Mutating an antibody Fv against a gamma-glutamylcyclotransferase

The target, a gamma-glutamylcyclotransferase from a Pseudobdellovibrionaceae bacterium: MKNYIIGYGSLINTESQNITGQTLSSQPVFLQGYSRSWSVIYDDLQFCALGVYQNKSSQINVVLFEVENMQVFDQREHGYTRVELDRNLLTVWNQNEKIPATGKIWIYLPYEEKFGKPSEKHFIWQSYIDVILMGCLSVDDKFAQEFMKTTTGYRPEFLKEDRRDSAYLKALKTYNPETVDQILAGARQD

The starting antibody Fv: VH: EVQLLESGGGVVQPGGSLRLSCAASGFSLSTLSNNWVRQAPGRGLEWVSAISNSGDKIYYADSVKGRFTISRDNSKNTLYLQMNSLRAEDTAVYYCAKDDVVYFGNRAVSYIGYWGQGTLVTVSS VL: DIVMTQSPLSLPVTPGEPASISCRSSQSLLDSKGDTLLDWYLQKPGQSPQLLIYLASIRDSGVPDRFSGSGSGTDFTLKISRVEAEDVGVYYCMQRLQTPYTFGQGTRLEIK

Folding the sequences together gives this model.
Amino acid sequence: MKNYIIGYGSLINTESQNITGQTLSSQPVFLQGYSRSWSVIYDDLQFCALGVYQNKSSQINVVLFEVENMQVFDQREHGYTRVELDRNLLTVWNQNEKIPATGKIWIYLPYEEKFGKPSEKHFIWQSYIDVILMGCLSVDDKFAQEFMKTTTGYRPEFLKEDRRDSAYLKALKTYNPETVDQILAGARQD
Amino acid sequence: EVQLLESGGGVVQPGGSLRLSCAASGFSLSTLSNNWVRQAPGRGLEWVSAISNSGDKIYYADSVKGRFTISRDNSKNTLYLQMNSLRAEDTAVYYCAKDDVVYFGNRAVSYIGYWGQGTLVTVSS
Amino acid sequence: DIVMTQSPLSLPVTPGEPASISCRSSQSLLDSKGDTLLDWYLQKPGQSPQLLIYLASIRDSGVPDRFSGSGSGTDFTLKISRVEAEDVGVYYCMQRLQTPYTFGQGTRLEIK
């Protein structure tokens, strides 16, 4: 039986997917009925990450990827509840692709008690956004723009510059910080 | 190009003092936690001290409490270990180490990701 | 303090064969967030320690896939599926659930 995971943050990036576990395929899709925001708090890292929550009137762009081993992802998604999705909530980003007809589709939802906002105690880290937006750009420019458009709670005054500090960014095969900066600057104006 | 470089080791008599420095280049020490870890000659690793990214949380191993002081000067991007009342059992190579972060799944996780080359402290009469 | 116990302390291995190192903690290394705070390091001769595995099972960037970590609770294993000459050194497990952070005694892997 095949298993698929929804990547809505750093898991949009296929390099991030493959650090967690072996992935077999990845495609961009729309997910109906969920909102995405800068909303998951890590006190010990002073970090604010992306979260998703159910919202019947909302749609977000995400990736759908096939995994060999769900247990590896379950072990790494502590603080999240694994939920099975109805495949009818998904539509293709690329018209030449199809939503898988069989298998199970999973999303990891953060625990409600982890929700908060970017602040002086919980920063948005530049390296984290870089990973996400490089993943989006690997799909196309419109996918990156749709990510910013459909993700609420971005607070640029709480962006923490850490690009030089991240071994993770240095290990990426494709990394273009200038393009990320242009996308982020456009979002501030909007 | 990322580097942690310890200095300030040497030979000192019991009861003496030394100040170790760890200069960082290619990244900022203040973004995550920093640690000192030591290794006596021919022995295993022993964690000594840590300072948080904000500097407000400081921890010591029981064997060094009251004698050693960790500090960081963010403007110089340098971590320090002031060692007072040194004993023969403090003889070791002292490593500076810095946490790094990885983004996997929907999460961020830290771990000790960078190590310096070490500086030798010898406490002998 | 959490006591970390490794076995064996000395591990002679023929090149190309598997190796297995055990680490046991005096209490569970599972934190309140569900993470298992157990890391593995390799110290090659004359070098500083380098991270191999974090959170019991995740390979650090650039670590060959012949290295794998497993275990939960108090019992952990590092495996090398096919030992190579460059794998020689001392392997340490370390807990970072609580200060003081503590290491196992080390396992010296040697080519016989």

Binder residues carry the label VH or VL, and unlabelled residues belong to the target. Numbering runs sequentially along each chain rather than by an antibody scheme. All structures and outcomes here are computed rather than measured, so real binding may differ.

The site combines an aromatic patch (Phe47, Trp125, Tyr128 and Tyr168) with a more polar region around Tyr8, Glu77 and Tyr80. CDR-H3 reaches across both. CDR-H1 meets Asp165, CDR-H2 meets Gln46, and VL lies against Asp44, Arg76 and His78. Each step is compared with the working design, the best so far, which is initially the starting Fv.

Step 1. Problem: Is predicted binding lower or higher after mutating VL glycine 34 to leucine? Solution: Neither; it is essentially the same. This CDR-L1 position keeps its backbone hydrogen bond to His78, and the leucine adds packing against that residue. Elsewhere, VH Thr31 loses its hydrogen bond to Asp165. The extra contact brings no net benefit, and the working design keeps glycine.

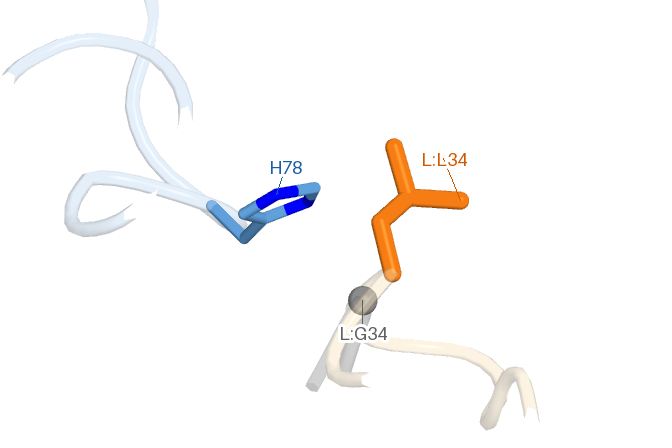
VL glycine 34 to leucine beside His78, with the old side chain gray, the new one orange and target residues blue. Each close-up shows one of several predicted models, with close polar atoms joined by dashes; the text follows the consensus of the predictions, so the two can differ.

Step 2. Problem: Is the variant with VH glycine 105 to alanine and VH alanine 108 to glutamate expected to keep, gain or lose binding? Solution: It is likely to lose a great deal. In CDR-H3, the backbone of VH Gly105 hydrogen bonds to Ser10 and Thr20, while VH Ala108 rests on Phe47. The variant cannot be placed reliably on the target. A methyl group may crowd the loop, or a charge may suit Phe47 poorly. Both mutations are dropped.

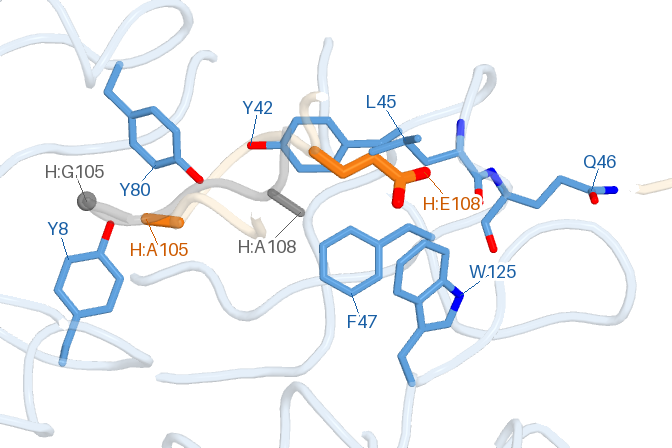
VH glycine 105 to alanine and alanine 108 to glutamate, laid onto the earlier pose near Tyr8, Phe47 and Tyr80.

Step 3. Problem: True or false: VH tyrosine 103 to phenylalanine weakens predicted binding. Solution: True, it becomes weaker. The tyrosine lies in the aromatic patch and hydrogen bonds to Ser127 and, through its backbone, to Ser16. Phenylalanine keeps the ring but lacks the hydroxyl, and no dependable pose emerges. The Ser127 bond may help settle the loop in this particular design, which keeps tyrosine.

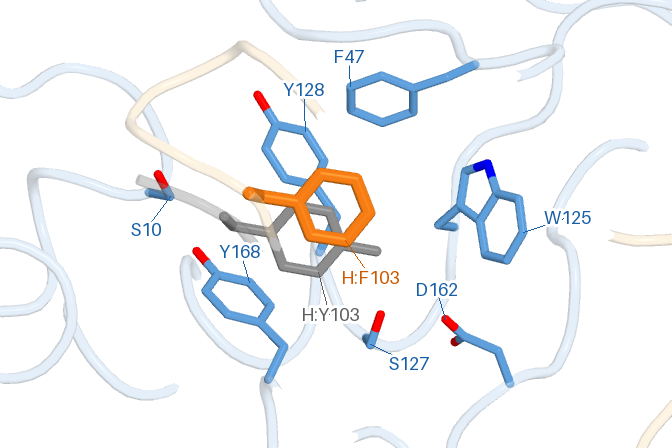
VH tyrosine 103 to phenylalanine among Phe47, Trp125, Ser127, Tyr128 and Tyr168.

Step 4. Problem: What is the predicted binding consequence of VH aspartate 100 to leucine with VH arginine 107 to serine? Solution: Decline. These CDR-H3 residues hydrogen bond to the target's backbone, VH Asp100 at Ala167 and VH Arg107 at Arg76. The variant's placement is uncertain. Leucine's side chain cannot hydrogen bond and serine may be too short, so either could be responsible. Neither is kept.

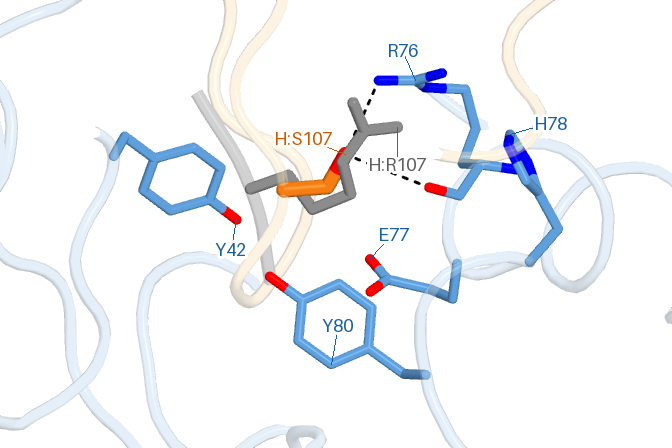
VH arginine 107 to serine near Arg76, Glu77 and His78.

Step 5. Problem: Is predicted binding lower or higher after VH tyrosine 103 to leucine and VL glycine 34 to arginine? Solution: Much lower. Leucine removes the flat ring from the aromatic patch, and arginine puts a long, charged side chain by His78. No trustworthy pose results. Lost aromatic packing is a plausible cause, though the arginine may contribute. The working design stands.

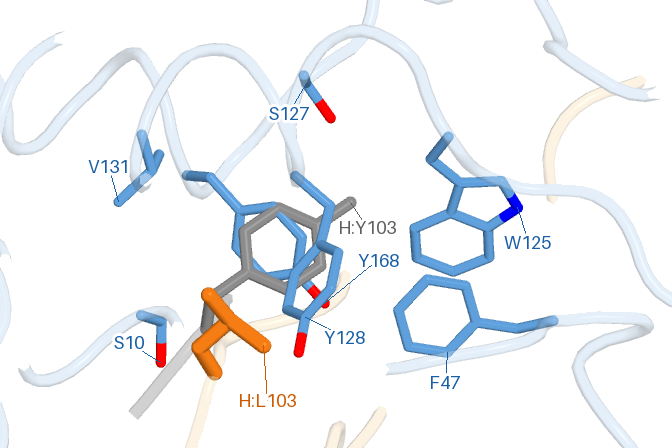
VH tyrosine 103 to leucine among Phe47, Trp125, Tyr128 and Tyr168.

Step 6. Problem: Should we expect VL glycine 34 to threonine with VL aspartate 35 to glutamine to keep, gain or lose binding? Solution: Expect a large loss. VL Gly34 bonds to His78 through its backbone, while VL Asp35 only grazes it. The variant has no reliable pose. Since leucine is tolerated at VL 34, size alone is an unlikely explanation; threonine's branching or the lost charge might disturb CDR-L1. Both are discarded.

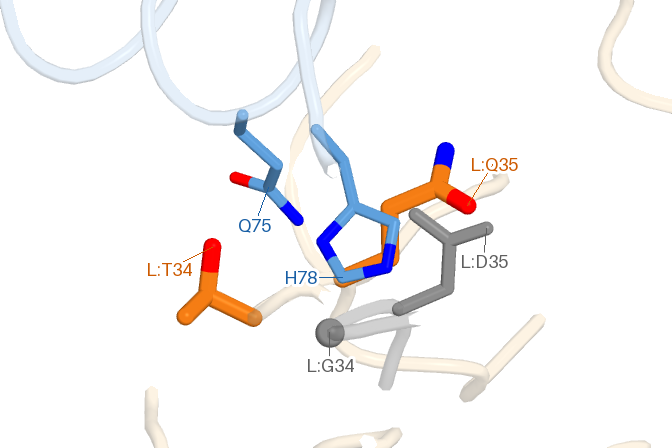
VL glycine 34 to threonine and aspartate 35 to glutamine near Gln75 and His78.

Step 7. Problem: True or false: VH serine 110 to aspartate is predicted to make a weaker binder. Solution: True, much weaker. This CDR-H3 serine just brushes Leu45, yet the variant finds no convincing pose. A carboxylate may be unwelcome beside hydrophobic Leu45 and acidic Asp44. Serine stays.

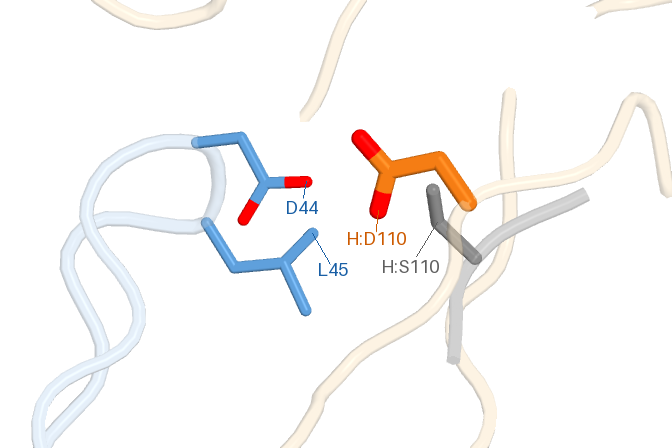
VH serine 110 to aspartate, laid onto the earlier pose beside Asp44 and Leu45.

Step 8. Problem: What verdict describes predicted binding after VH asparagine 106 to lysine and VH tyrosine 114 to histidine? Solution: Decline, and a steep one. VH Asn106 nestles against Tyr8, Glu77 and Tyr80, hydrogen bonding to the latter two. VH Tyr114 bonds to the backbone at Asp165 and Ala167. The variant cannot be positioned with confidence. Lysine may be too long for its pocket, or histidine too short to reach. Neither is carried forward.

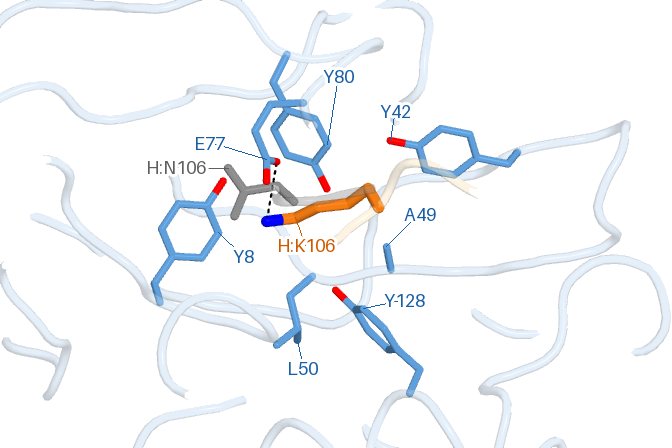
VH asparagine 106 to lysine among Tyr8, Glu77, Tyr80 and Tyr128.

Step 9. Problem: Is modelled binding lower or higher after VH tyrosine 103 to leucine and VH asparagine 106 to serine? Solution: Far lower. The pair removes both the ring in the aromatic patch and the amide near Glu77, leaving the pose unresolved. Smaller side chains probably fill these spaces poorly, but their separate effects are unknown. The working design is unchanged.

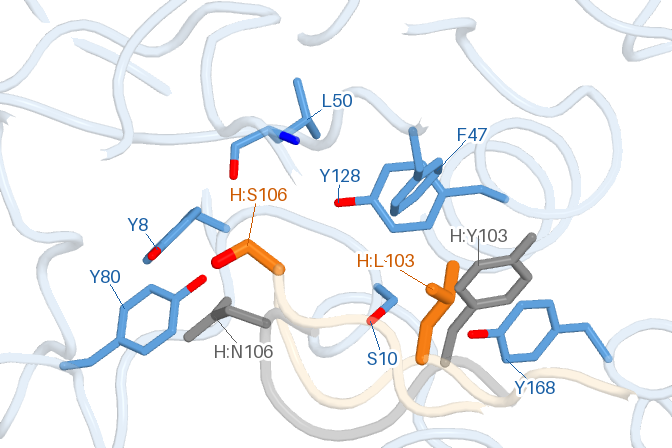
VH tyrosine 103 to leucine and asparagine 106 to serine near Tyr8, Phe47, Tyr80 and Tyr128.

Step 10. Problem: Is the VL aspartate 35 to threonine variant expected to keep, gain or lose binding? Solution: It is likely to lose binding. The aspartate has only a glancing contact with His78, and the variant yields no dependable pose. The contacts do not explain this, although a role in shaping CDR-L1 would also fit step 6. Aspartate stays.

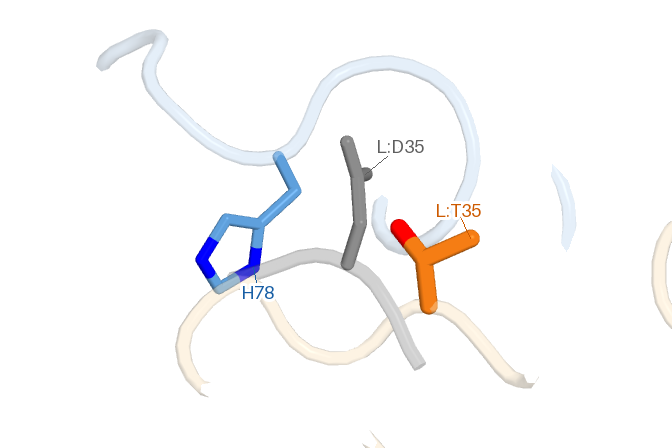
VL aspartate 35 to threonine beside His78.

Step 11. Problem: True or false: VH glycine 26 to isoleucine with VH asparagine 53 to methionine weakens predicted binding. Solution: False, it becomes stronger. In CDR-H2, VH Met53 trades a hydrogen bond to Gln46 for packing against Leu45, Gln46 and Trp125, a largely nonpolar surface that should suit its flexible side chain. In CDR-H1, VH Ile26 only skims Arg164, as glycine does, and VH Thr31 gains a backbone hydrogen bond to Lys160. Neither mutation is tested alone, so the credit is shared. Both enter the working design.

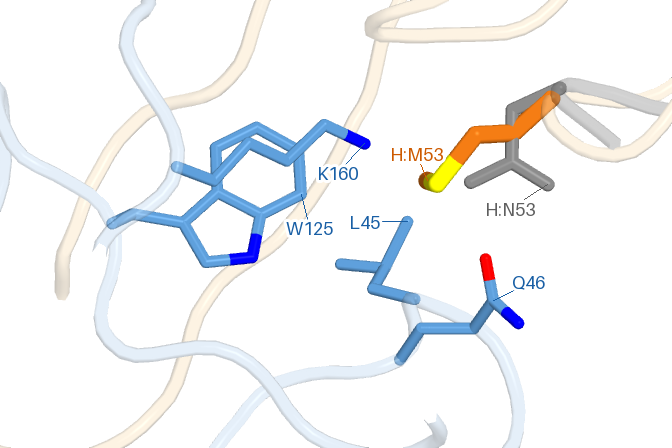
VH asparagine 53 to methionine near Leu45, Gln46, Trp125 and Lys160.

Step 12. Problem: What is the expected effect on binding of VH tyrosine 103 to valine with VH alanine 108 to valine? Solution: Decline, by a wide margin. Both original residues rest on Phe47, and the tyrosine also meets Ser127 and Tyr128. No reliable pose is found. Valine may be too small to replace the ring, too bulky to replace the alanine, or both. The pair is dropped.

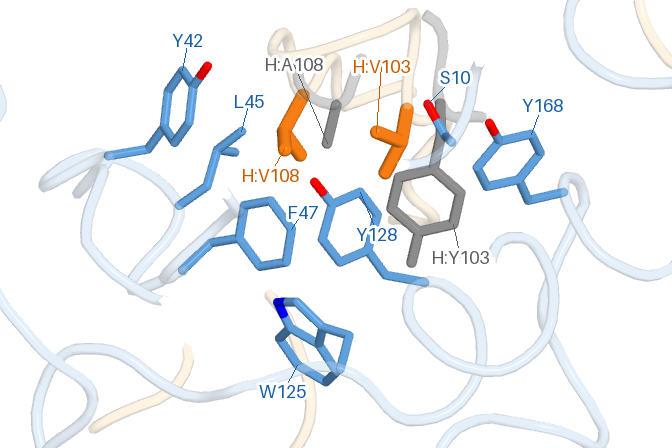
VH tyrosine 103 to valine and alanine 108 to valine near Leu45, Phe47, Trp125 and Tyr128.

Step 13. Problem: In the current working design, is predicted binding lower or higher after VH tyrosine 103 to phenylalanine? Solution: Higher. The hydrogen bonds to Ser16 and Ser127 go, but the ring now packs against Trp125 and Tyr168 as well as Phe47 and Tyr128, and its backbone bonds to Tyr168. VH Ser110 settles against Leu45, while VH Thr31 leaves Lys160. The only differences from step 3 are VH Ile26 and VH Met53, which perhaps let the nonpolar ring seat differently. Phenylalanine is carried forward.

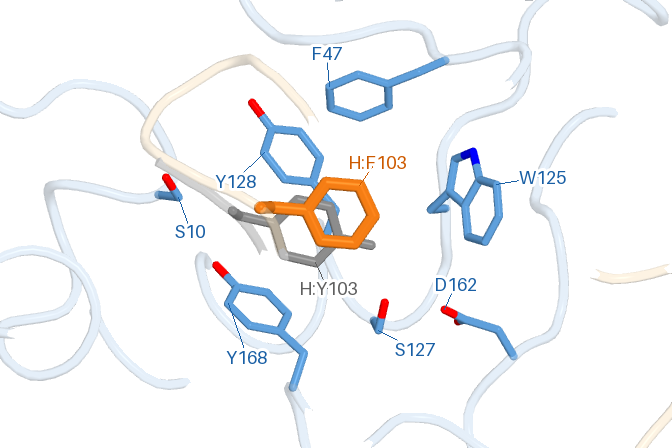
VH tyrosine 103 to phenylalanine among Phe47, Trp125, Ser127, Tyr128 and Tyr168.

Step 14. Problem: Is VH tyrosine 111 to glycine with VL serine 61 to asparagine likely to keep, gain or lose binding? Solution: The prediction is a heavy loss. In CDR-L2, VL Asn61 turns faint contacts into a hydrogen bond to the Ala167 backbone and packing on Ala171. VH Gly111 loses the tyrosine's light touch on Ala167. VH Asn106 swaps its bond to Tyr128 for bonds to Glu77, VH Asp100 releases Ala167, and VH Ser110 leaves Leu45. The tyrosine may brace CDR-H3, though this pair cannot establish that. Neither mutation is kept.

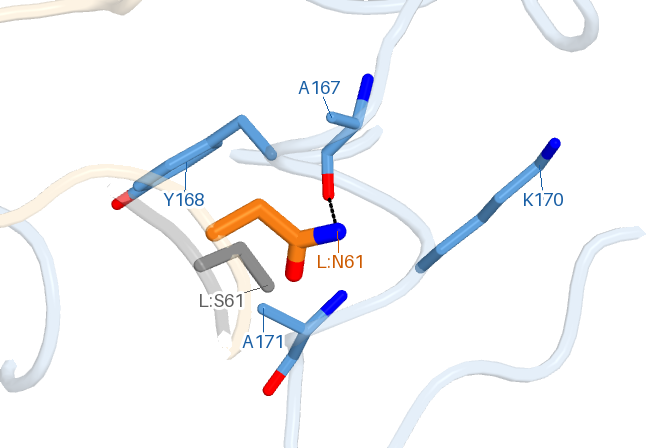
VL serine 61 to asparagine near Ala167, Tyr168, Lys170 and Ala171.

Step 15. Problem: True or false: VH aspartate 100 to serine with VH arginine 107 to lysine is predicted to weaken binding. Solution: False, it is predicted to strengthen it. VH Ser100 hydrogen bonds to the backbone of Asp165 as well as Ala167, and VH Lys107 preserves the bond to the Arg76 backbone. New packing appears for VH Ala108 on Leu45, VH Tyr111 on Ala167 and VH Tyr114 on Asp165. A neutral hydroxyl may suit the neighbourhood of acidic Asp165, and unlike step 4, this pair keeps a polar group at VH 100 and a long cation at VH 107. Their shares are unknown, and both join the working design.

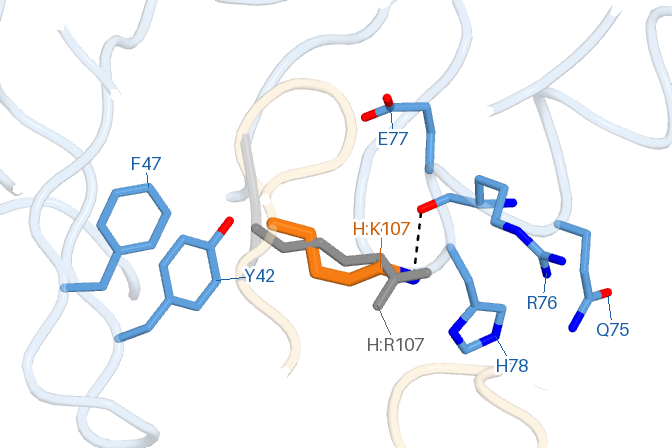
VH arginine 107 to lysine near Gln75, Arg76, Glu77 and His78.

Step 16. Problem: Which verdict sums up predicted binding after VH phenylalanine 103 to tyrosine? Solution: Decline, and a large one. The hydroxyl regains its bond to Ser127, but the residue loses its packing on Trp125 and its backbone bond to Tyr168. VH Ala108 and VH Ser110 lose their packing on Leu45, as does VH Asn106 on Ala49, although VH Tyr114 gains a bond to Ala167. In this background, satisfying the hydroxyl seems to shift the loop out of a better fit. Phenylalanine stays.

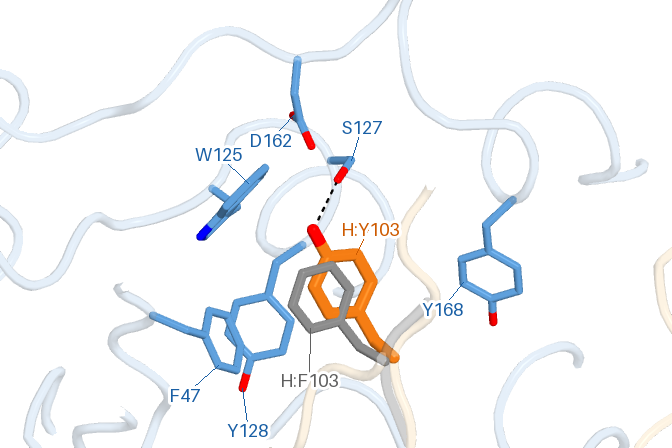
VH phenylalanine 103 to tyrosine among Phe47, Trp125, Ser127, Tyr128 and Tyr168.

Step 17. Problem: With the present working design, is predicted binding lower or higher after VH serine 110 to aspartate? Solution: Much lower. The serine now packs against Leu45, and the aspartate variant has no credible pose. As in step 7, a negative charge beside this nonpolar side chain is a plausible cause. Serine is retained.

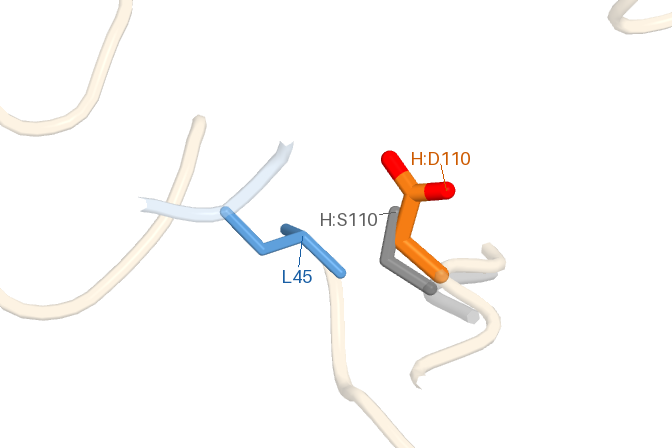
VH serine 110 to aspartate, laid onto the earlier pose beside Leu45.

The best design overall is the working design from step 15: VH: EVQLLESGGGVVQPGGSLRLSCAASIFSLSTLSNNWVRQAPGRGLEWVSAISMSGDKIYYADSVKGRFTISRDNSKNTLYLQMNSLRAEDTAVYYCAKDSVVFFGNKAVSYIGYWGQGTLVTVSS VL: DIVMTQSPLSLPVTPGEPASISCRSSQSLLDSKGDTLLDWYLQKPGQSPQLLIYLASIRDSGVPDRFSGSGSGTDFTLKISRVEAEDVGVYYCMQRLQTPYTFGQGTRLEIK

It carries VH Ile26, VH Met53, VH Ser100, VH Phe103 and VH Lys107, with VL unchanged. It is predicted to bind far better than the starting Fv, with moderate confidence in the modelled interface.

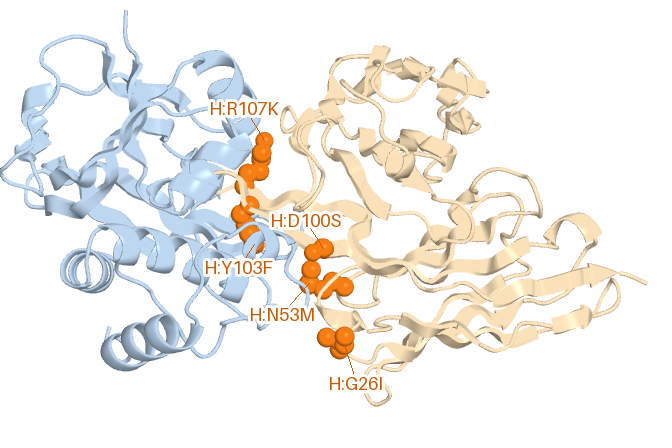
The whole final complex, with the target pale blue, the binder pale orange and side chains that differ from the start as orange spheres.

The predictions favor an interface carried by CDR-H3. VH 103 needs an aromatic ring among Phe47, Trp125, Tyr128 and Tyr168: phenylalanine when VH Ile26 and VH Met53 are present, tyrosine in the starting background. They also favor methionine at VH 53 against Leu45 and Trp125, a small hydrogen-bonding side chain at VH 100 by Asp165 and Ala167, and a long cation at VH 107 reaching the Arg76 backbone, though each was gained as part of a pair. VH Gly105 by Ser10, VH Asn106 between Tyr8, Tyr80 and Tyr128, VH Ala108 on Phe47, and VH Tyr111 and VH Tyr114 are best retained, again on paired evidence.

The predictions argue against aspartate at VH 110, aliphatic replacements at VH 103 and replacing VL Asp35. Even a residue that hardly meets the target can matter, and an added hydrogen bond is worth judging by how the rest of the loop fits afterwards.